# Redesigning a minibinder for a DUF2313 protein

The target is a DUF2313 domain-containing protein from a Halanaerobiaceae bacterium.

Target sequence: MSDVNDLSPERFPCPEDYEELLEQLRLMAGREERDLELYTFLIDQVTPQIGLQREDERFTTNRTVLRTNRDVTRRNLEILEETYRDLTGERIVPIRQRFILPISYRAGLERAIMHELNDAEIYRDMVLNLPQGNLTQVAIRLYTNTMMNIDRANFLFSRTTL

Starting binder: DEEEKEIVKKLAKKALRLYVFYDDEDSKKEAVKILKYLLKNYSSKLVEDGFKKKTNKVKQLKKLAE

Computed backbone of the complex, before any changes:
Amino acid sequence: MSDVNDLSPERFPCPEDYEELLEQLRLMAGREERDLELYTFLIDQVTPQIGLQREDERFTTNRTVLRTNRDVTRRNLEILEETYRDLTGERIVPIRQRFILPISYRAGLERAIMHELNDAEIYRDMVLNLPQGNLTQVAIRLYTNTMMNIDRANFLFSRTTL
Amino acid sequence: DEEEKEIVKKLAKKALRLYVFYDDEDSKKEAVKILKYLLKNYSSKLVEDGFKKKTNKVKQLKKLAE
């Protein structure tokens, strides 16, 4: 019950001024940090726990795809940090997002897909509504990285038994 | 006094938007023009308050307007 109720989407309009841009960067950095925690949980779910010999190919494939998503999420966080530092000269302080452990691998994967879909909408709005320039290029990188994560997460979900 | 504060705040936001969100030379020139107007017509303290936070972009813009 709690996992579903904690996934309510929020609207994040494209920032219109410098202060809104800085706030948006901090908000998105917090969301990327939350997703790092989530992918870490998912990777653990597909990693042999105790005394197991080599796992079968299914675990290896799922773990590799999840690690790719985590690495991409980490790269998005780095892009946000670099952008904030370029603008302000200061280290970003992400706005922490609440993270509650999922009840299962499948529930966690669904949550990751929903997080990425919501993030993609936010980044897409920035791509579409920011004036053409360097900030638009930053938004394009964040958006396309997020879309690739969504595709990989859907692949994983399609492989998950009911 | 409150009216002047709002005018300066609004123009400071416009100048920062032009300087930060756009990469073309005309937008940069307009941002500098706005800051020069502010410094000519309002006190230094009022203008600095309108920009609120000293950051790399604010410092860069002020240096260009010198």

Every structure and outcome here is computed, and none has been tested experimentally.

## F21L

Binder F21, in helix 1, nestles among target D17, L21, L130, P131 and L135. Can leucine do that job?

Prediction: The candidate ranks far lower, with no reliable placement on the target. Leucine is probably too small for this largely hydrophobic patch. The starting design remains the incumbent, the best so far.

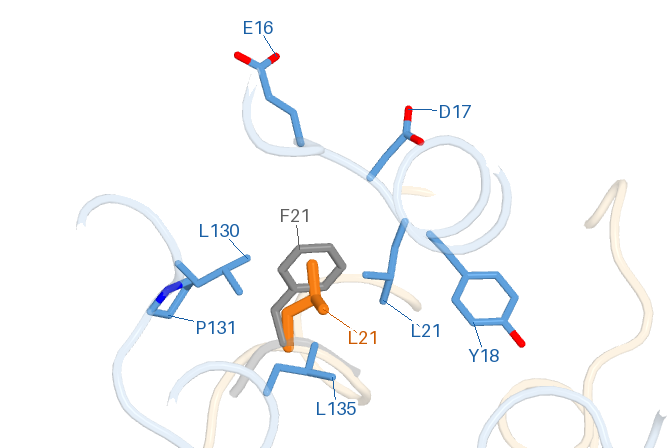
F21L overlaid on the earlier pose, old side chain gray and new orange, with target L21, L130 and L135 in blue. Only one of the repeated predictions is pictured each time, with dashes for its possible hydrogen bonds; the description keeps to bonds found in a majority of the models.

## L16M/F21L

Binder L16, also in helix 1, leans on target Y18. What if methionine there accompanies F21L?

Prediction: Predicted binding is much weaker, and the pose is uncertain. Methionine evidently cannot compensate for the missing ring.

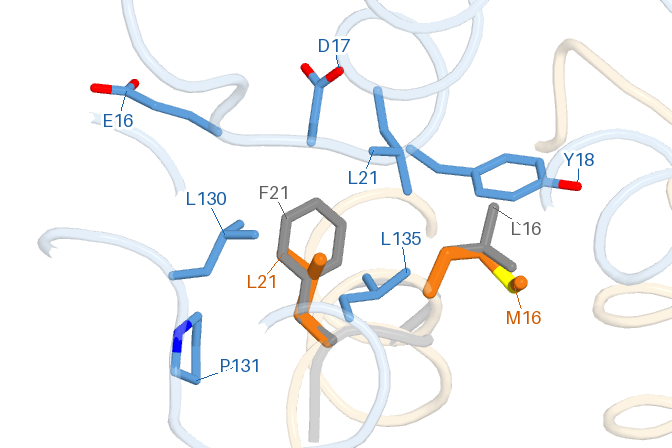
L16M/F21L overlaid near target Y18, L21 and L135.

## L16I/V20A

Binder L16 and V20, a helical turn apart, both touch target Y18. How do isoleucine and alanine fare?

Prediction: The modelled interface deteriorates sharply, leaving no dependable pose. Altered branching and reduced bulk may loosen the fit around the tyrosine.

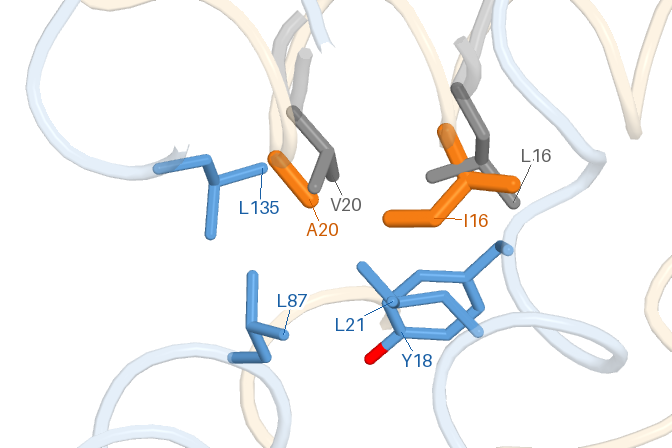
L16I/V20A beside target Y18, L21 and L87.

## R17Q/V20I/T55N

Binder R17 hydrogen-bonds to the target's E16 backbone, and V20 meets target Y18. Binder loop residue T55 hydrogen-bonds to that tyrosine and rests against it and target T88. What does replacing all three do?

Prediction: Predicted affinity falls steeply. No convincing pose emerges; disrupted hydrogen bonds are one possible cause.

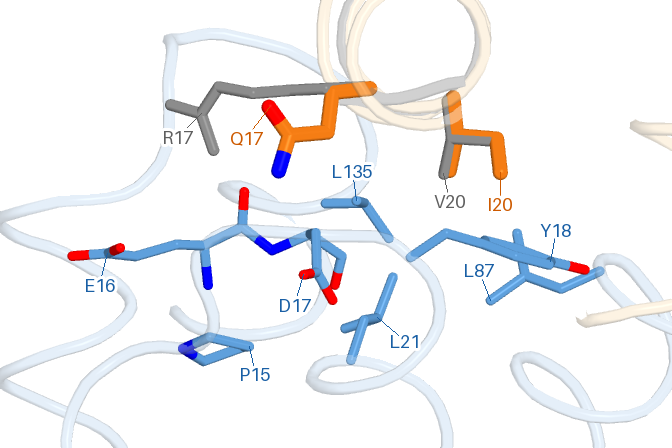
R17Q/V20I overlaid near target E16 and Y18.

## K13L/V20A/F21E

Binder K13 forms a salt bridge with target D17, while binder V20 and F21 cover target Y18 and the hydrophobic patch. What follows from leucine, alanine and glutamate here?

Prediction: This is a far poorer predicted binder, without a settled pose. Removing the bridge while putting charge against leucines is probably costly.

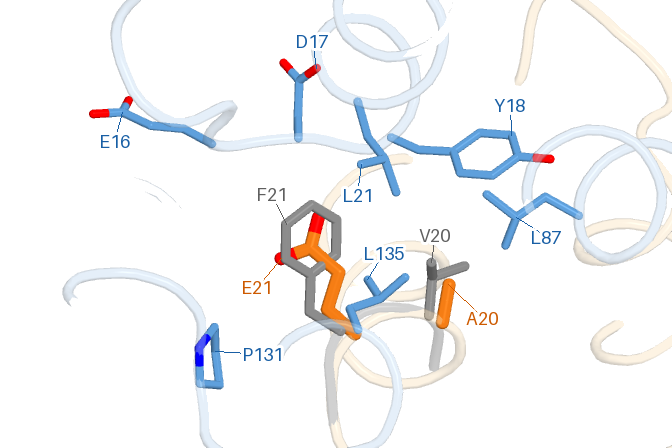
V20A/F21E overlaid near target D17, Y18 and L135.

## D23F

Binder D23, in the loop after helix 1, touches target G133 and N134 and hydrogen-bonds to the latter's backbone. Would phenylalanine suit this spot?

Prediction: The candidate ranks much lower and cannot be placed reliably. The ring cannot accept aspartate's hydrogen bond and may also be too bulky.

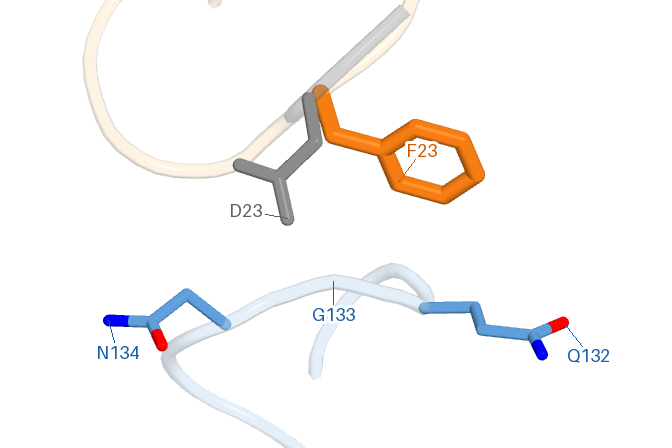
D23F beside target G133 and N134.

## N56L

Binder N56, in helix 4, rests on target T88 and makes backbone-to-backbone hydrogen bonds with target L87 and T88. What does leucine change?

Prediction: The modelled interface improves, and this candidate becomes the incumbent. L56 keeps only the backbone bond to target T88, but its packing extends to target G89. That broader nonpolar contact may explain the gain.

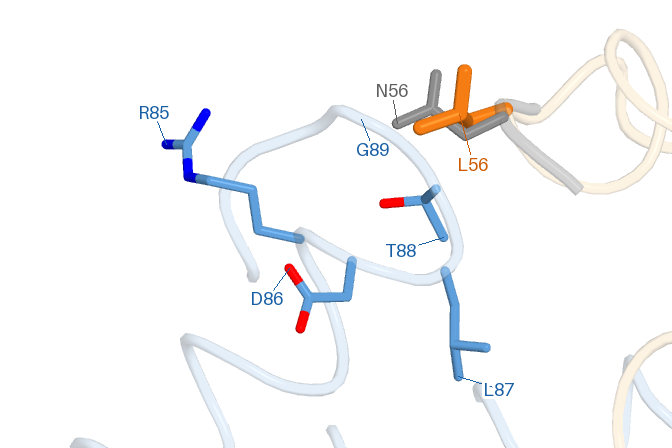
N56L beside target L87, T88 and G89.

## Y22M/K52R/K53R

In the binder's loops, Y22 lies against target P131, K52 grazes target E19, and K53 brushes target E19 and Y84. How will methionine and two arginines compare?

Prediction: Predicted binding is far weaker, with the pose unresolved. Aromatic rings pair well with proline, so losing tyrosine is a plausible cause, though the arginines could contribute.

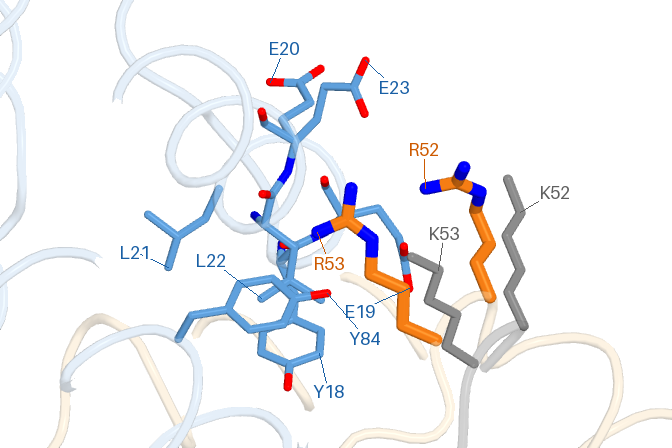
K52R/K53R overlaid near target E19 and Y84.

## V20F/Y22V/K53R

Binder V20 contacts target Y18, Y22 contacts target P131, and K53 skims target E19 and Y84. Suppose the first grows, the second shrinks and the third becomes arginine?

Prediction: The candidate ranks far below the incumbent and lacks a trustworthy pose. Crowding at target Y18 or uncovering target P131 could be responsible.

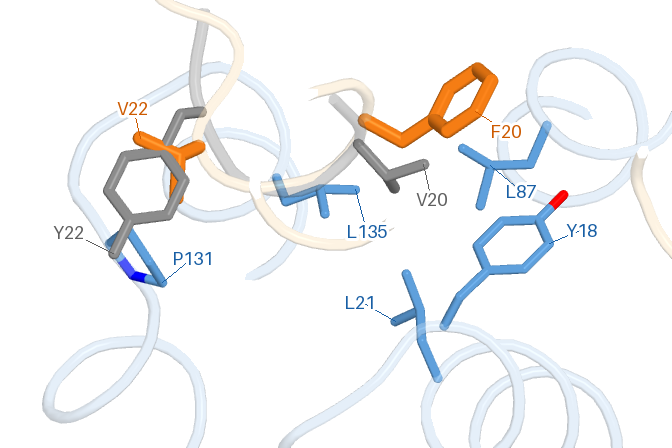
V20F/Y22V overlaid near target Y18 and P131.

## K53Y/K57E

Binder K53 has only glancing contacts, whereas K57, in helix 4, lies along target Y18 and L87 and shares a backbone hydrogen bond with the latter. Do tyrosine and glutamate fit?

Prediction: Predicted affinity falls greatly, and placement is uncertain. Glutamate reverses the charge and shortens the hydrocarbon stretch that lysine probably uses for packing.

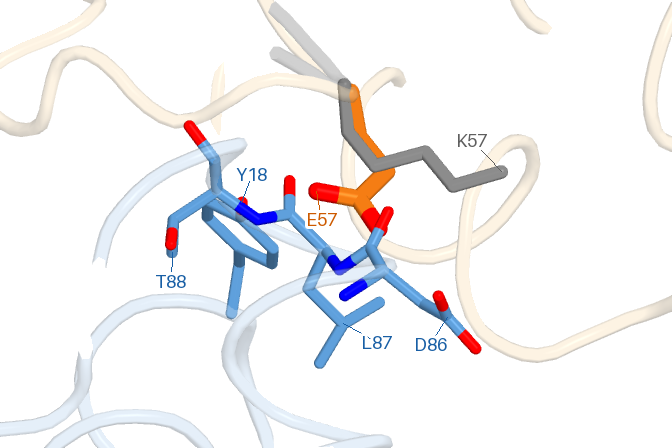
K57E overlaid near target Y18, D86 and L87.

## K52T/K53I/L56E

Binder K52 and K53 only just reach target E19, while L56 covers target T88 and G89. What happens with threonine, isoleucine and glutamate?

Prediction: The modelled interface deteriorates markedly. T52 gains a hydrogen bond to target E19 and I53 meets target E19 and L22, but E56 loses target G89. That loss, or the added negative charge facing an acidic target, may outweigh the new contacts.

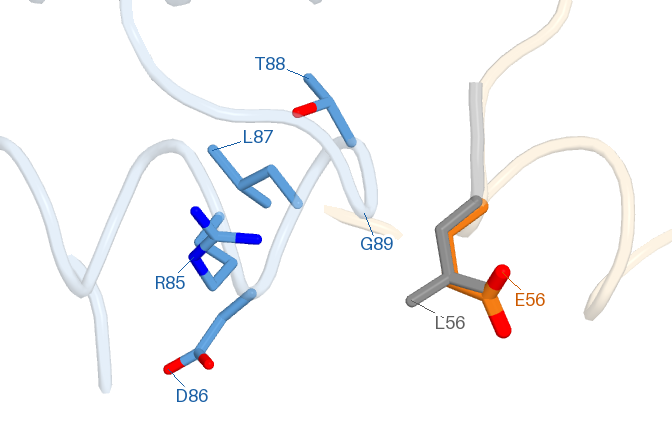
L56E beside target T88 and G89.

## L16A/T55D

Binder L16 presses against target Y18, and T55 hydrogen-bonds to it. Can alanine and aspartate stand in?

Prediction: A much poorer predicted binder results, with no clear pose. The target tyrosine likely prefers nonpolar cover and a neutral partner.

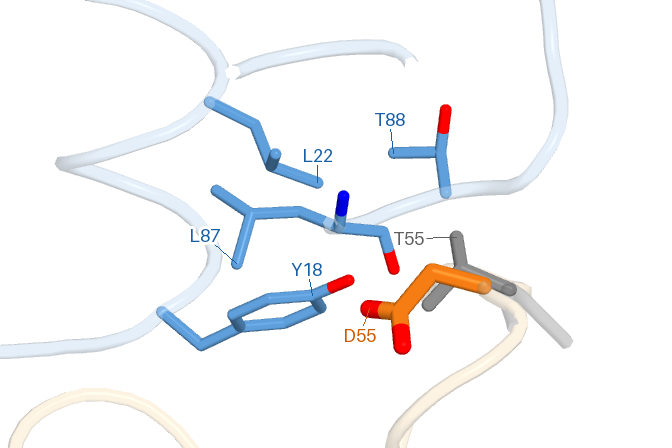
T55D overlaid near target Y18 and T88.

## K62L

Binder K62, in helix 4, has no persistent target contact. Does leucine there matter?

Prediction: The candidate ranks far lower. The binder adopts a different pose, yet L62 makes no lasting contact either, so direct contacts leave this unexplained.

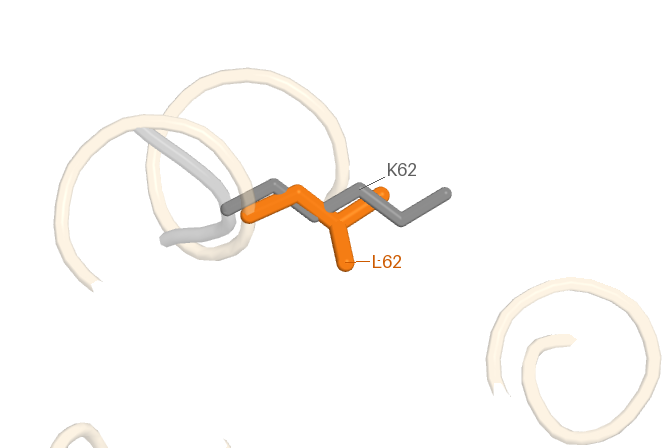
K62L with the old binder overlaid on the new pose and no target residue nearby.

## V20I/K53S/L56N

Binder V20 touches target Y18, K53 grazes target E19 and Y84, and L56 spans target T88 and G89. What comes of isoleucine, serine and a return to asparagine?

Prediction: Predicted binding is weaker. I20 still meets target Y18 and S53 remains marginal, but N56 misses target G89, and binder K57 stops packing against target Y18. Either loss could contribute.

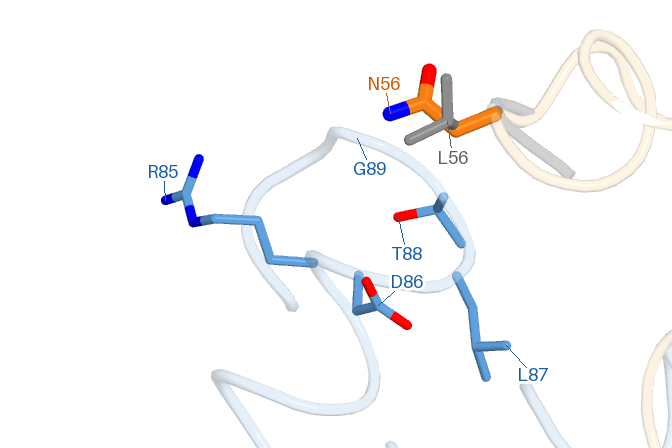
L56N beside target T88 and G89.

## D1S/K9E

Neither binder D1, at the chain's start, nor K9, in helix 1, consistently touches the target. What should serine and glutamate do?

Prediction: Predicted affinity rises, and both replacements join N56L in the incumbent. Neither gains a stable target contact, so the interface offers no explanation.

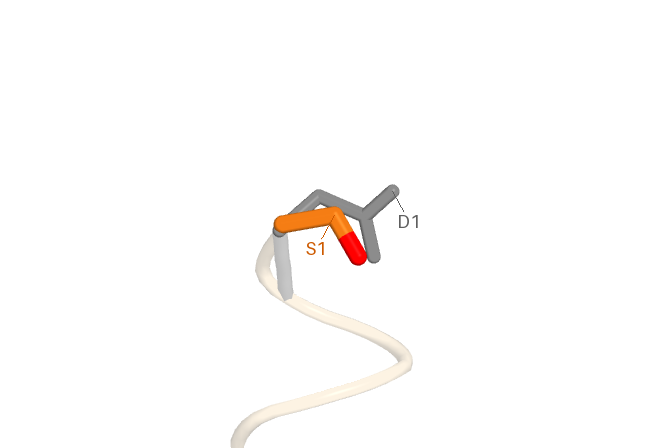
D1S, with no target residue close enough to draw.

## D23S/L56Y

Binder D23 sits against target G133 and N134, and L56 against target T88 and G89. How do serine and tyrosine perform?

Prediction: The modelled interface deteriorates severely. The hydrogen bonds to target N134 and T88 survive, but S23 loses its packing, Y56 misses target G89, and binder F21 loses a contact with target E16. Hydrogen bonds alone seem insufficient.

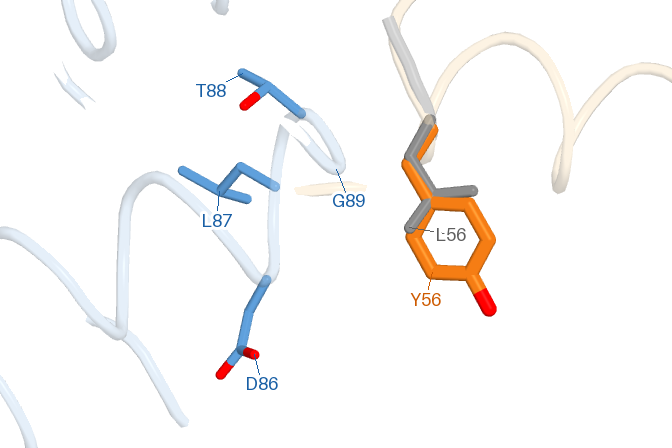
L56Y beside target T88 and G89.

## R17K/L35A/Q60E

Binder R17, in helix 1, hydrogen-bonds to the target's E16 backbone; binder L35 (helix 2) and Q60 (helix 4) lack regular target contacts. Where do lysine, alanine and glutamate leave the design?

Prediction: It ranks higher and becomes the incumbent. K17 keeps the bond and adds packing against target E16, while binder K53 now reaches target L22. These contacts may help, though no single replacement can be credited.

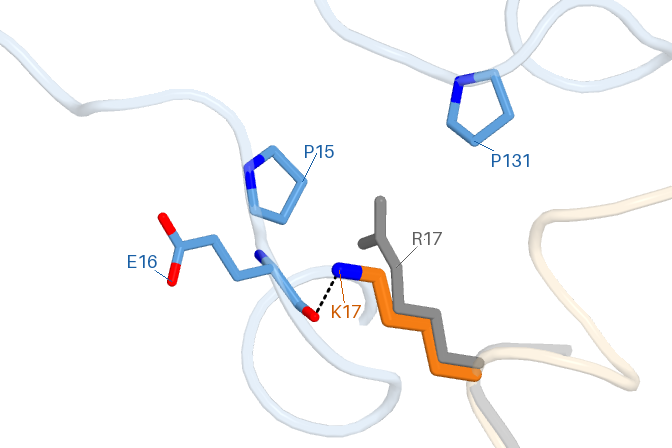
R17K beside target P15 and E16.

## K17T/T55S

Binder K17 holds target E16, while T55 hydrogen-bonds to target Y18 and touches target T88. Will shorter polar side chains serve?

Prediction: Predicted affinity falls substantially. S55 retains both partners, but T17 loses its hydrogen bond and scarcely reaches the target, and binder K53 leaves target L22. Lost reach at position 17 seems the likelier cause.

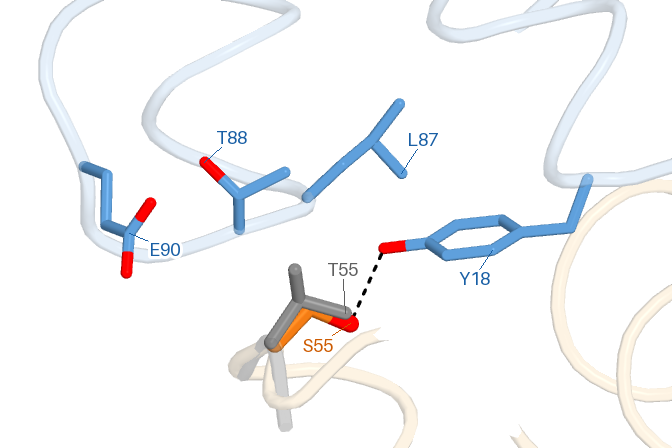
T55S beside target Y18 and T88.

## What this target wants

The best design carries D1S/K9E/R17K/L35A/N56L/Q60E. It ranks far higher than the start, and its interface is modelled with confidence.

Final binder: SEEEKEIVEKLAKKALKLYVFYDDEDSKKEAVKIAKYLLKNYSSKLVEDGFKKKTLKVKELKKLAE

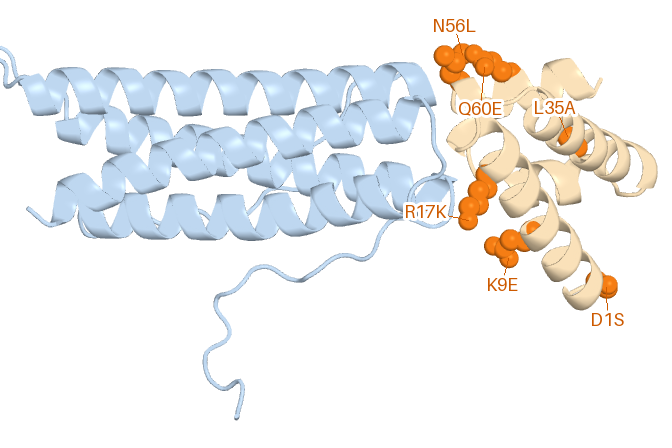
The final complex, target pale blue and binder pale orange, with replaced side chains as orange spheres.

On binder helix 1, the predictions favor phenylalanine at 21 for the patch around target L21, L130, P131 and L135, and aliphatic L16 and V20 against target Y18. They also favor long, positive side chains at 13 and 17, facing target D17 and E16. In the following loop, the best design keeps aromatic Y22 on target P131 and small, acidic D23 at the target's N134 backbone.

Further along the binder, the favored arrangement has T55 offering a hydroxyl to target Y18, with K57 and V58 enclosing that ring and K52 and K53 beside target E19. Position 56 favors leucine, the only residue tried there that packs against target G89.

The predictions argue against leucine at binder positions 21 or 62 and phenylalanine at 23. Less certainly, because those replacements come in groups, they discourage trimming binder positions 16, 17 or 20, removing the ring at 22, or placing acids at 21 and 55 to 57.